The surface that the binder covered on its target, an HxlR family transcriptional regulator, had two parts. One was a helical patch rich in arginine. Beside it, strands and a connecting loop displayed valine, proline and tyrosine side chains among further arginines.

Target sequence: MTSSVTTYQCSVTATVDVAGGKWKPLIVHYLMDGTKRYGELRRLIGTVTQRSLTLQLRELELDGIVIREVFAEVPPRVEYTLTEFGRTLAPVLDAMKAWGDAYIERLGHPVLRESRADR

Starting sequence of the 70-residue minibinder: LRREYRRIVRRLIRRYRRYRRQYGLDEEDDDDVLVATLERVRAVVARRFGPEIGREVMDEMIDEYLDAPQ

This is the structural model for those sequences.
Amino acid sequence: MTSSVTTYQCSVTATVDVAGGKWKPLIVHYLMDGTKRYGELRRLIGTVTQRSLTLQLRELELDGIVIREVFAEVPPRVEYTLTEFGRTLAPVLDAMKAWGDAYIERLGHPVLRESRADR
Amino acid sequence: LRREYRRIVRRLIRRYRRYRRQYGLDEEDDDDVLVATLERVRAVVARRFGPEIGREVMDEMIDEYLDAPQ
């Protein structure tokens, strides 16, 4: 893999650069149980645009997390599969989900934060 | 960048559009075919002009041909 060398102050930043954001965790999540077609991934995620999904998958491929395979049949098919290294993100995603669940629960409490007003 | 790769892009995208008209693809198949077409353009350009230019062409095609807010 030929990429720019990035210096990280904290290894957490490397994880965020590779697997963070709105769509990459979901993409990796859906690929954990096997190879998926491009159109299938888009349907499973539901609200992602073609542009966002394509960009996110391309970044994951460049970072060595997924492998893309194009089958030149009629009509052509595009499939994505997690690399062995990509599969090691599973516990990271589990931790992110657990924290996210707790955070969402916190937001369900009465609104005492600034800037909320009865307008 | 060279005008020649723009001709490659235009030709392959036109072929994709002709192809989807002929086969009446459903939404998931159409998604796959479009992405496969873009990757084919990237690969052809990368082989002729180098991988960096191939990467740049892919970025341009994503912006031009995929649904994205401007």

All structures and outcomes described here came from computation, and none was measured in an experiment.

In the starting model, the binder's second helix presented Glu28, Asp29, Asp31 and Asp32 to target Arg37, Arg42 and Arg43. Further along that helix, Val33, Val35 and Ala36 lay against target Tyr38, Pro76 and Val78. The binder's third helix and the loop after it met the target helix running from Gln50 through Arg58. Each step changed the parent, meaning the best design up to that point, and was compared with it.

There was reason to expect that Asp32Leu + Arg55Trp would make binding much weaker, and the parent was kept. Binder Asp32 had formed a salt bridge with target Arg37 and a hydrogen bond to the backbone of target Gly39, while binder Arg55 only grazed target Arg58. The variant could not be placed reliably on the target. Leucine can supply neither polar interaction, which made it the likelier culprit, although the two substitutions were not separated.

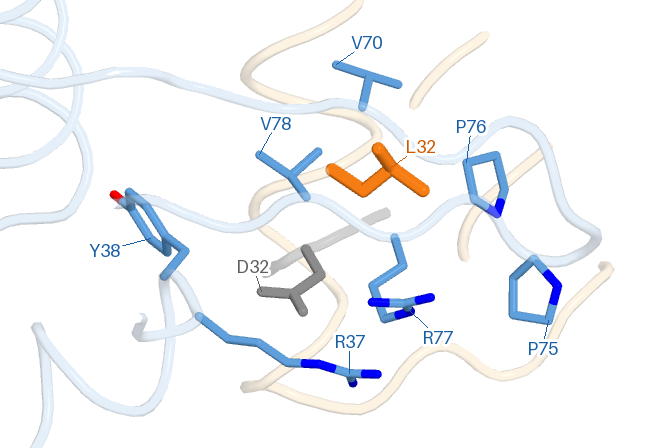
Asp32Leu is shown with the old side chain in gray, the new one in orange, and target residues including Arg37, Tyr38 and Arg77 in blue. In every panel, a dashed line is a polar contact in that particular model; the text follows the consensus of the predictions, so the two can differ.

The Leu66Gly variant's predicted engagement with the target faded, so it was set aside. Leu66, in the loop after the binder's third helix, had rested against target Gln50, Arg51 and Thr54. Even polar residues offer carbon-rich surfaces that a leucine can cover. Glycine removes that cover and loosens the backbone, either of which might explain why no dependable bound arrangement emerged.

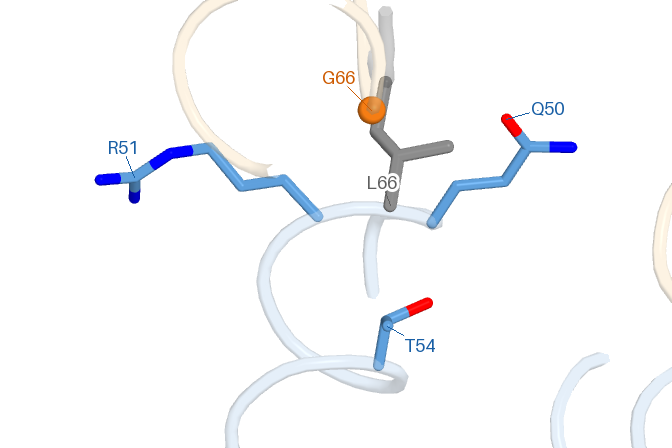
Leu66Gly is shown beside target Gln50, Arg51 and Thr54.

The Val35Asn variant was modelled as engaging the target far less strongly than the parent did, and was dropped. Binder Val35 had nestled against target Tyr38 and Val78, whereas the variant's position was uncertain. Asparagine is close to valine in size, so the probable trouble was polarity: an amide gives up favorable contact with water when pressed against a hydrophobic patch.

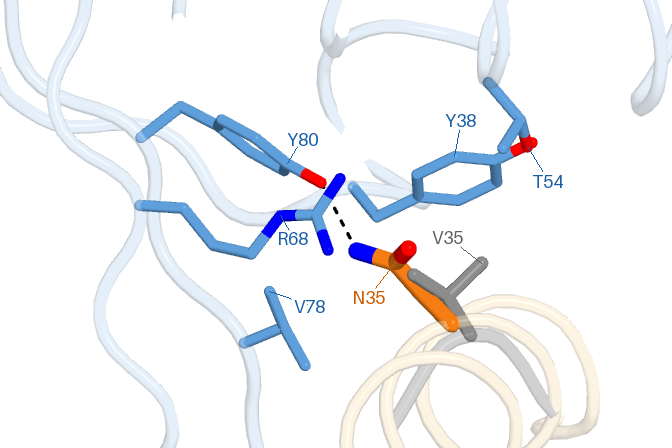
Val35Asn appears with nearby target residues, including Tyr38, Val78 and Tyr80.

With Asp29Phe + Arg42Met swapped in, the design ended up a much weaker predicted binder, and the parent stood. Binder Asp29 had paired with target Arg37, while binder Arg42 sat near the like charge of target Arg68. No trustworthy complex was obtained. Any relief from removing that repulsion may have been outweighed by losing the salt bridge, but the blame could not be assigned to either substitution alone.

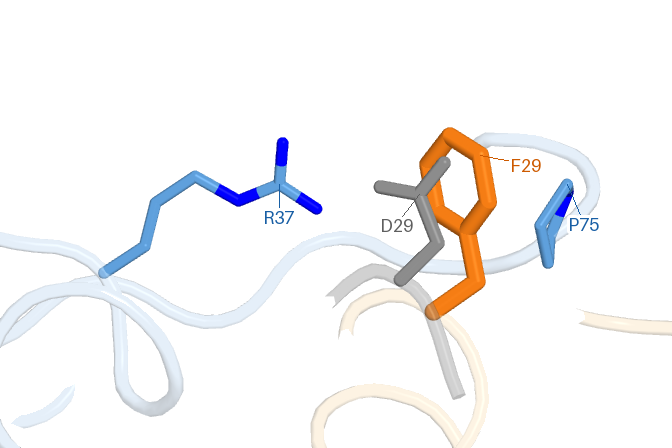
Asp29Phe is drawn next to target Arg37 and Pro75.

Once Val33Ala was in the sequence, computed affinity was much higher, and this variant became the parent. Alanine touched target Pro76 just as valine had, and elsewhere binder Glu27 gained a salt bridge to target Arg42. One plausible reading was that a smaller side chain against the rigid proline let the second helix settle more favorably along the arginine patch.

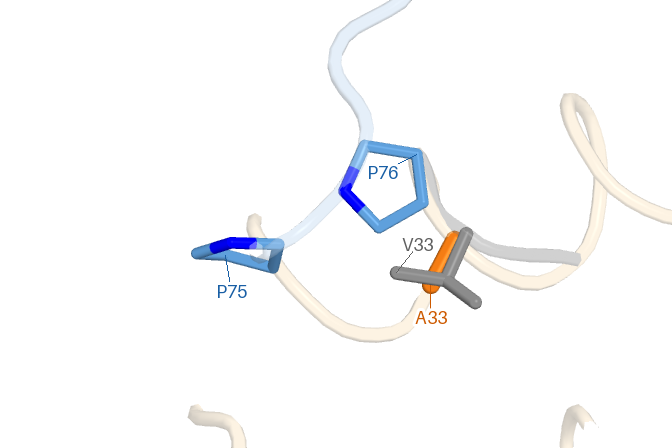
Val33Ala is shown with target Pro75 and Pro76.

Val35Ile was expected to make binding neither appreciably stronger nor weaker, so valine stayed. Isoleucine kept the packing against target Tyr38 and Val78, although binder Ile62 lost contact with target Arg51. Taken with the asparagine result, this suggested that the site suited a branched hydrophobic residue and had little use for an extra carbon.

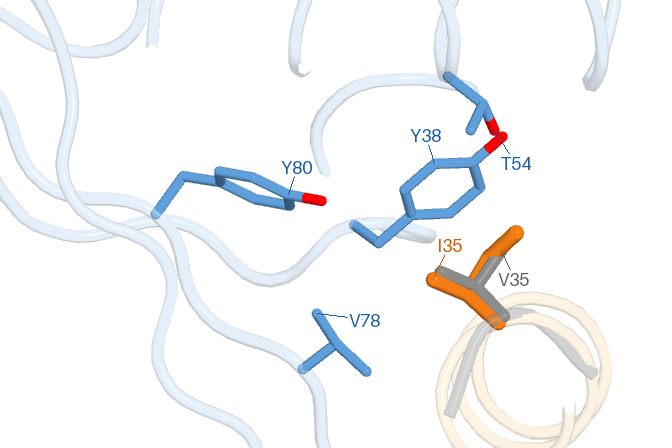
Val35Ile appears among target Tyr38, Thr54, Val78 and Tyr80.

The Asp29Lys variant's modelled engagement fell away sharply, and it was rejected. In the parent, Asp29 formed a salt bridge with target Arg37 and lay against target Pro75. Lysine hardly reached Arg37, and the disturbance spread: binder Glu27 lost its bridge to target Arg42, and binder Glu28 and Asp31 lost some packing. A positive charge facing an arginine probably unsettled this whole acidic stretch.

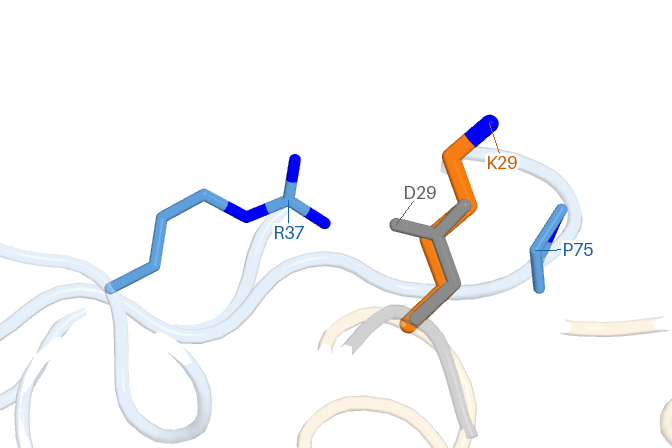
Asp29Lys is shown alongside target Arg37 and Pro75.

The Asp32Pro variant was predicted to hold the target far less strongly than the parent did, and went no further. Besides pairing with target Arg37, the parent's Asp32 hydrogen-bonded to the backbone of target Gly39 and Val78. The variant had no credible placement. Proline lacks the carboxylate and also tends to distort helices, so both lost contacts and altered shape may have contributed.

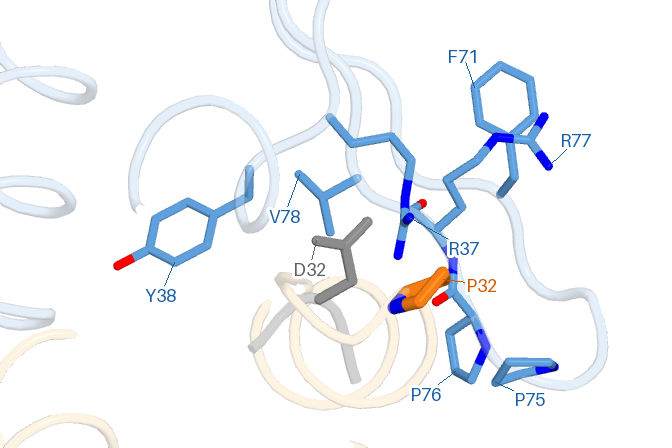
Asp32Pro, with the variant laid onto the parent's pose, is shown near target Arg37, Arg77 and Val78.

Swapping in Glu39Tyr + Asp63Val gave a stronger predicted binder, and both were carried forward alongside Ala33. Binder Glu39 had touched target Val70 and formed a salt bridge with target Arg68; tyrosine simply leaned against Arg68. In the third helix, Asp63's salt bridge to target Arg51 gave way to a hydrogen bond from the Val63 backbone. An aromatic ring can pack well against arginine, which may have helped, but this step alone could not divide the credit.

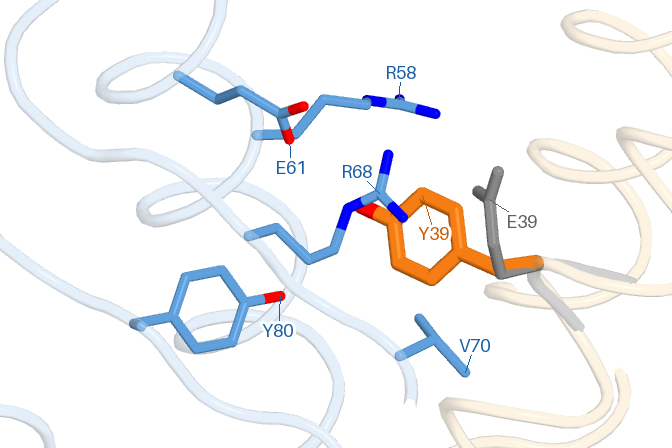
Glu39Tyr is drawn with target residues including Glu61, Arg68 and Val70.

With Tyr39Glu in place, expected affinity was far lower, and tyrosine was retained. This reversal removed the ring lying on target Arg68 while leaving binder Val63, and the complex could no longer be modelled with confidence. Tyr39 therefore mattered in this background. Since glutamate had been tolerated while Asp63 was present, Asp63Val seemed unlikely to be an improvement by itself.

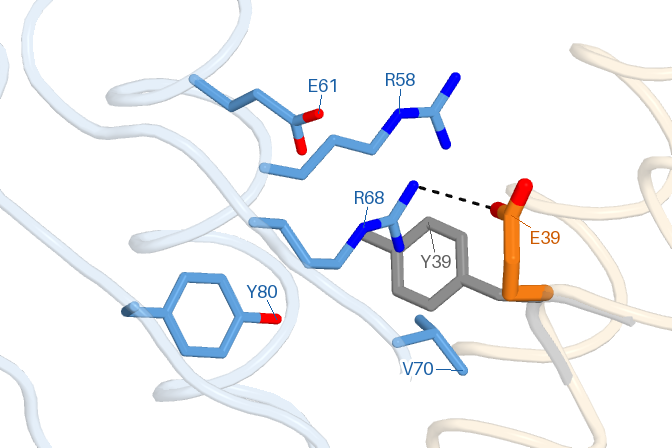
Tyr39Glu is shown near target Arg68, Val70 and Tyr80.

There were grounds to expect much weaker binding from Glu28Asn + Val35Trp, and neither was kept. Binder Glu28 had formed salt bridges with target Arg37 and Arg43, whereas asparagine touched Arg37 and hydrogen-bonded to the backbone of target Gly39. Tryptophan left valine's site on target Tyr38 and Val78 for target Arg58 and Arg68. The binder shifted, gaining hydrogen bonds to target Tyr80 and Glu61 but losing, among other contacts, the bridge from its Asp29 to target Arg37. The large ring may not have fitted, though its effect was confounded with the loss of charge.

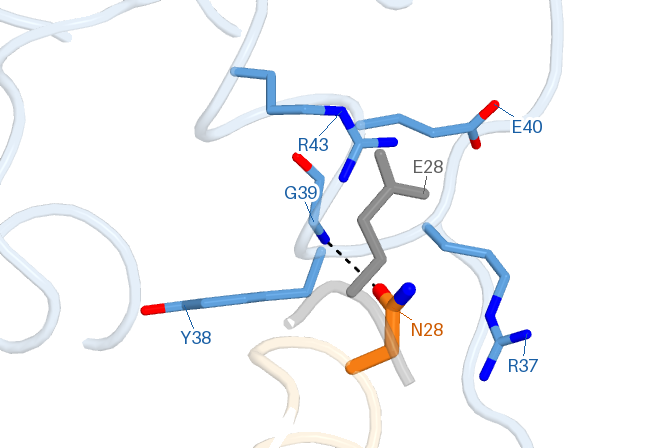
Glu28Asn appears with target residues including Arg37, Gly39 and Arg43.

The Ala36Tyr variant's computed engagement dropped steeply, leaving the parent in place. Binder Ala36 had touched only target Pro76. Tyrosine also reached target Val70 and Ala72, but the distant binder Asp67 lost its packing against target Gln50. The added bulk may have propped the binder away from its preferred seat, a reminder that extra local contact need not improve an interface.

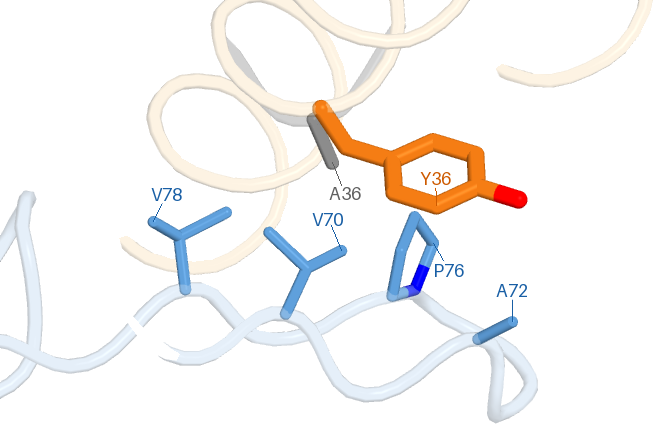
Ala36Tyr is shown beside target Val70, Ala72, Pro76 and Val78.

The variant carrying Glu28Asn alone engaged the target much less strongly than the parent in the prediction, and was discarded. Asparagine still touched target Gly39 but gave up the salt bridges to target Arg37 and Arg43. Binder Glu27 also lost its bridge to target Arg42, and binder Asp67 lost contacts with target Gln50. Negative charge at position 28 thus appeared important, and the earlier double substitution could have failed without any harm from tryptophan.

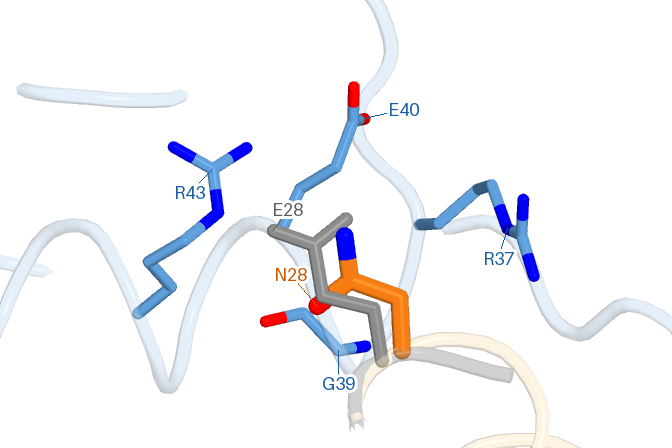
Glu28Asn is drawn with target Arg37, Gly39, Glu40 and Arg43.

With Val57Ala swapped in, the design came out as a stronger predicted binder and became the parent. Neither valine nor alanine at this third-helix position made lasting contact with the target, although binder Asp67 gained packing against target Thr49. Alanine favors helices more than valine does and may have acted through the binder's own fold, but the contacts did not establish a cause.

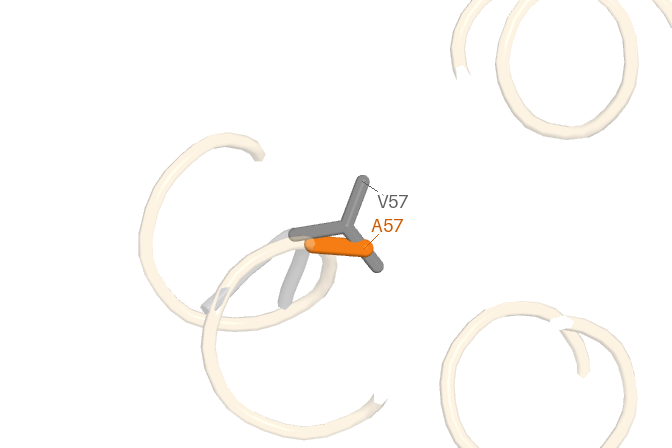
Val57Ala is shown with no target residue close enough to be drawn.

Once Asp31Arg was introduced, predicted affinity was much lower, so aspartate remained. Binder Asp31 had lain against target Tyr38 and Gly39, paired with target Arg42 and hydrogen-bonded to target Gln50. No reliable binding position was found for the variant. A long, positive side chain probably suited neither the space nor the charge of this site.

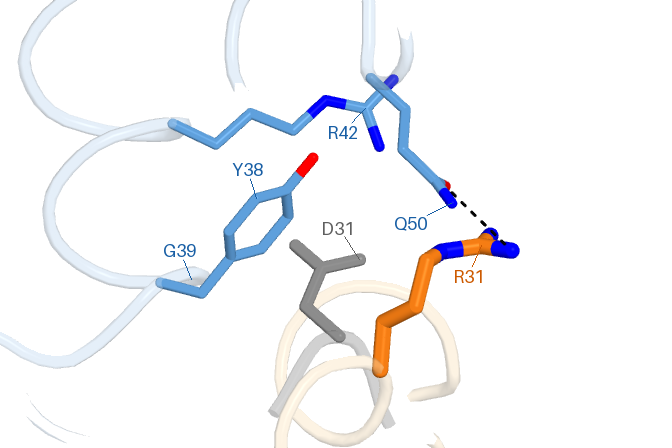
Asp31Arg appears among target Tyr38, Gly39, Arg42 and Gln50.

Tyr39Glu, now made in the parent containing Ala57, was expected to weaken binding greatly, and was not adopted. This time the model showed glutamate regaining its salt bridge with target Arg68 and its contact with target Val70. However, binder Asp31 lost packing against target Arg42, and binder Asp67 lost contacts with target Thr49 and Gln50. Binder Met58 now touched target Arg58, but binder Arg55 also brought a like charge near it. The restored salt bridge apparently came with a poorer fit elsewhere.

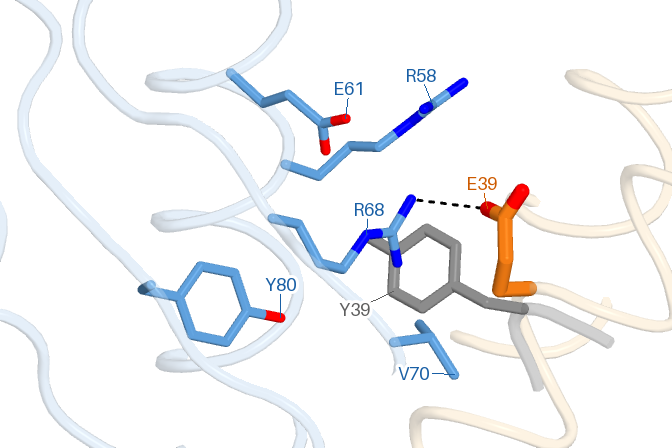
Tyr39Glu is shown with target residues including Arg58, Arg68 and Val70.

The best design overall carried Val33Ala + Glu39Tyr + Val57Ala + Asp63Val. It was predicted to bind far better than the starting design, and its interface was modelled with confidence.

Final sequence: LRREYRRIVRRLIRRYRRYRRQYGLDEEDDDDALVATLYRVRAVVARRFGPEIGREAMDEMIVEYLDAPQ

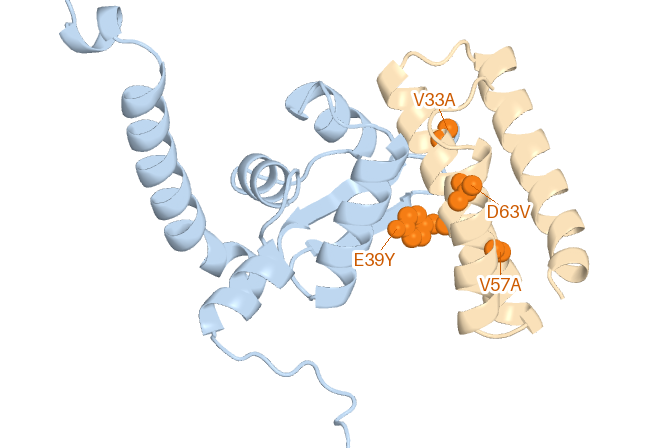
The whole final complex is shown with the target in pale blue, the binder in pale orange, and side chains that differ from the start as orange spheres.

Against this target, the predictions favored an acidic second helix facing target Arg37, Arg42 and Arg43. Binder Glu28, Asp29, Asp31 and Asp32 carried that part of the interface, and every variant that neutralized or reversed one of those charges fared much worse. Next to target Pro76, the models preferred small residues, with alanine at binder positions 33 and 36. Binder position 35 called for valine or isoleucine against target Tyr38 and Val78.

Further out, the predictions favored binder Tyr39 over glutamate against target Arg68, at least with Val63 present, and binder Leu66 against target Gln50, Arg51 and Thr54. Alanine at binder position 57 helped without steadily touching the target. The changes to avoid, on this computed evidence, were positive charge or proline in the acidic stretch, a polar residue at 35, a bulky ring at 36, and removal of the side chain at 66.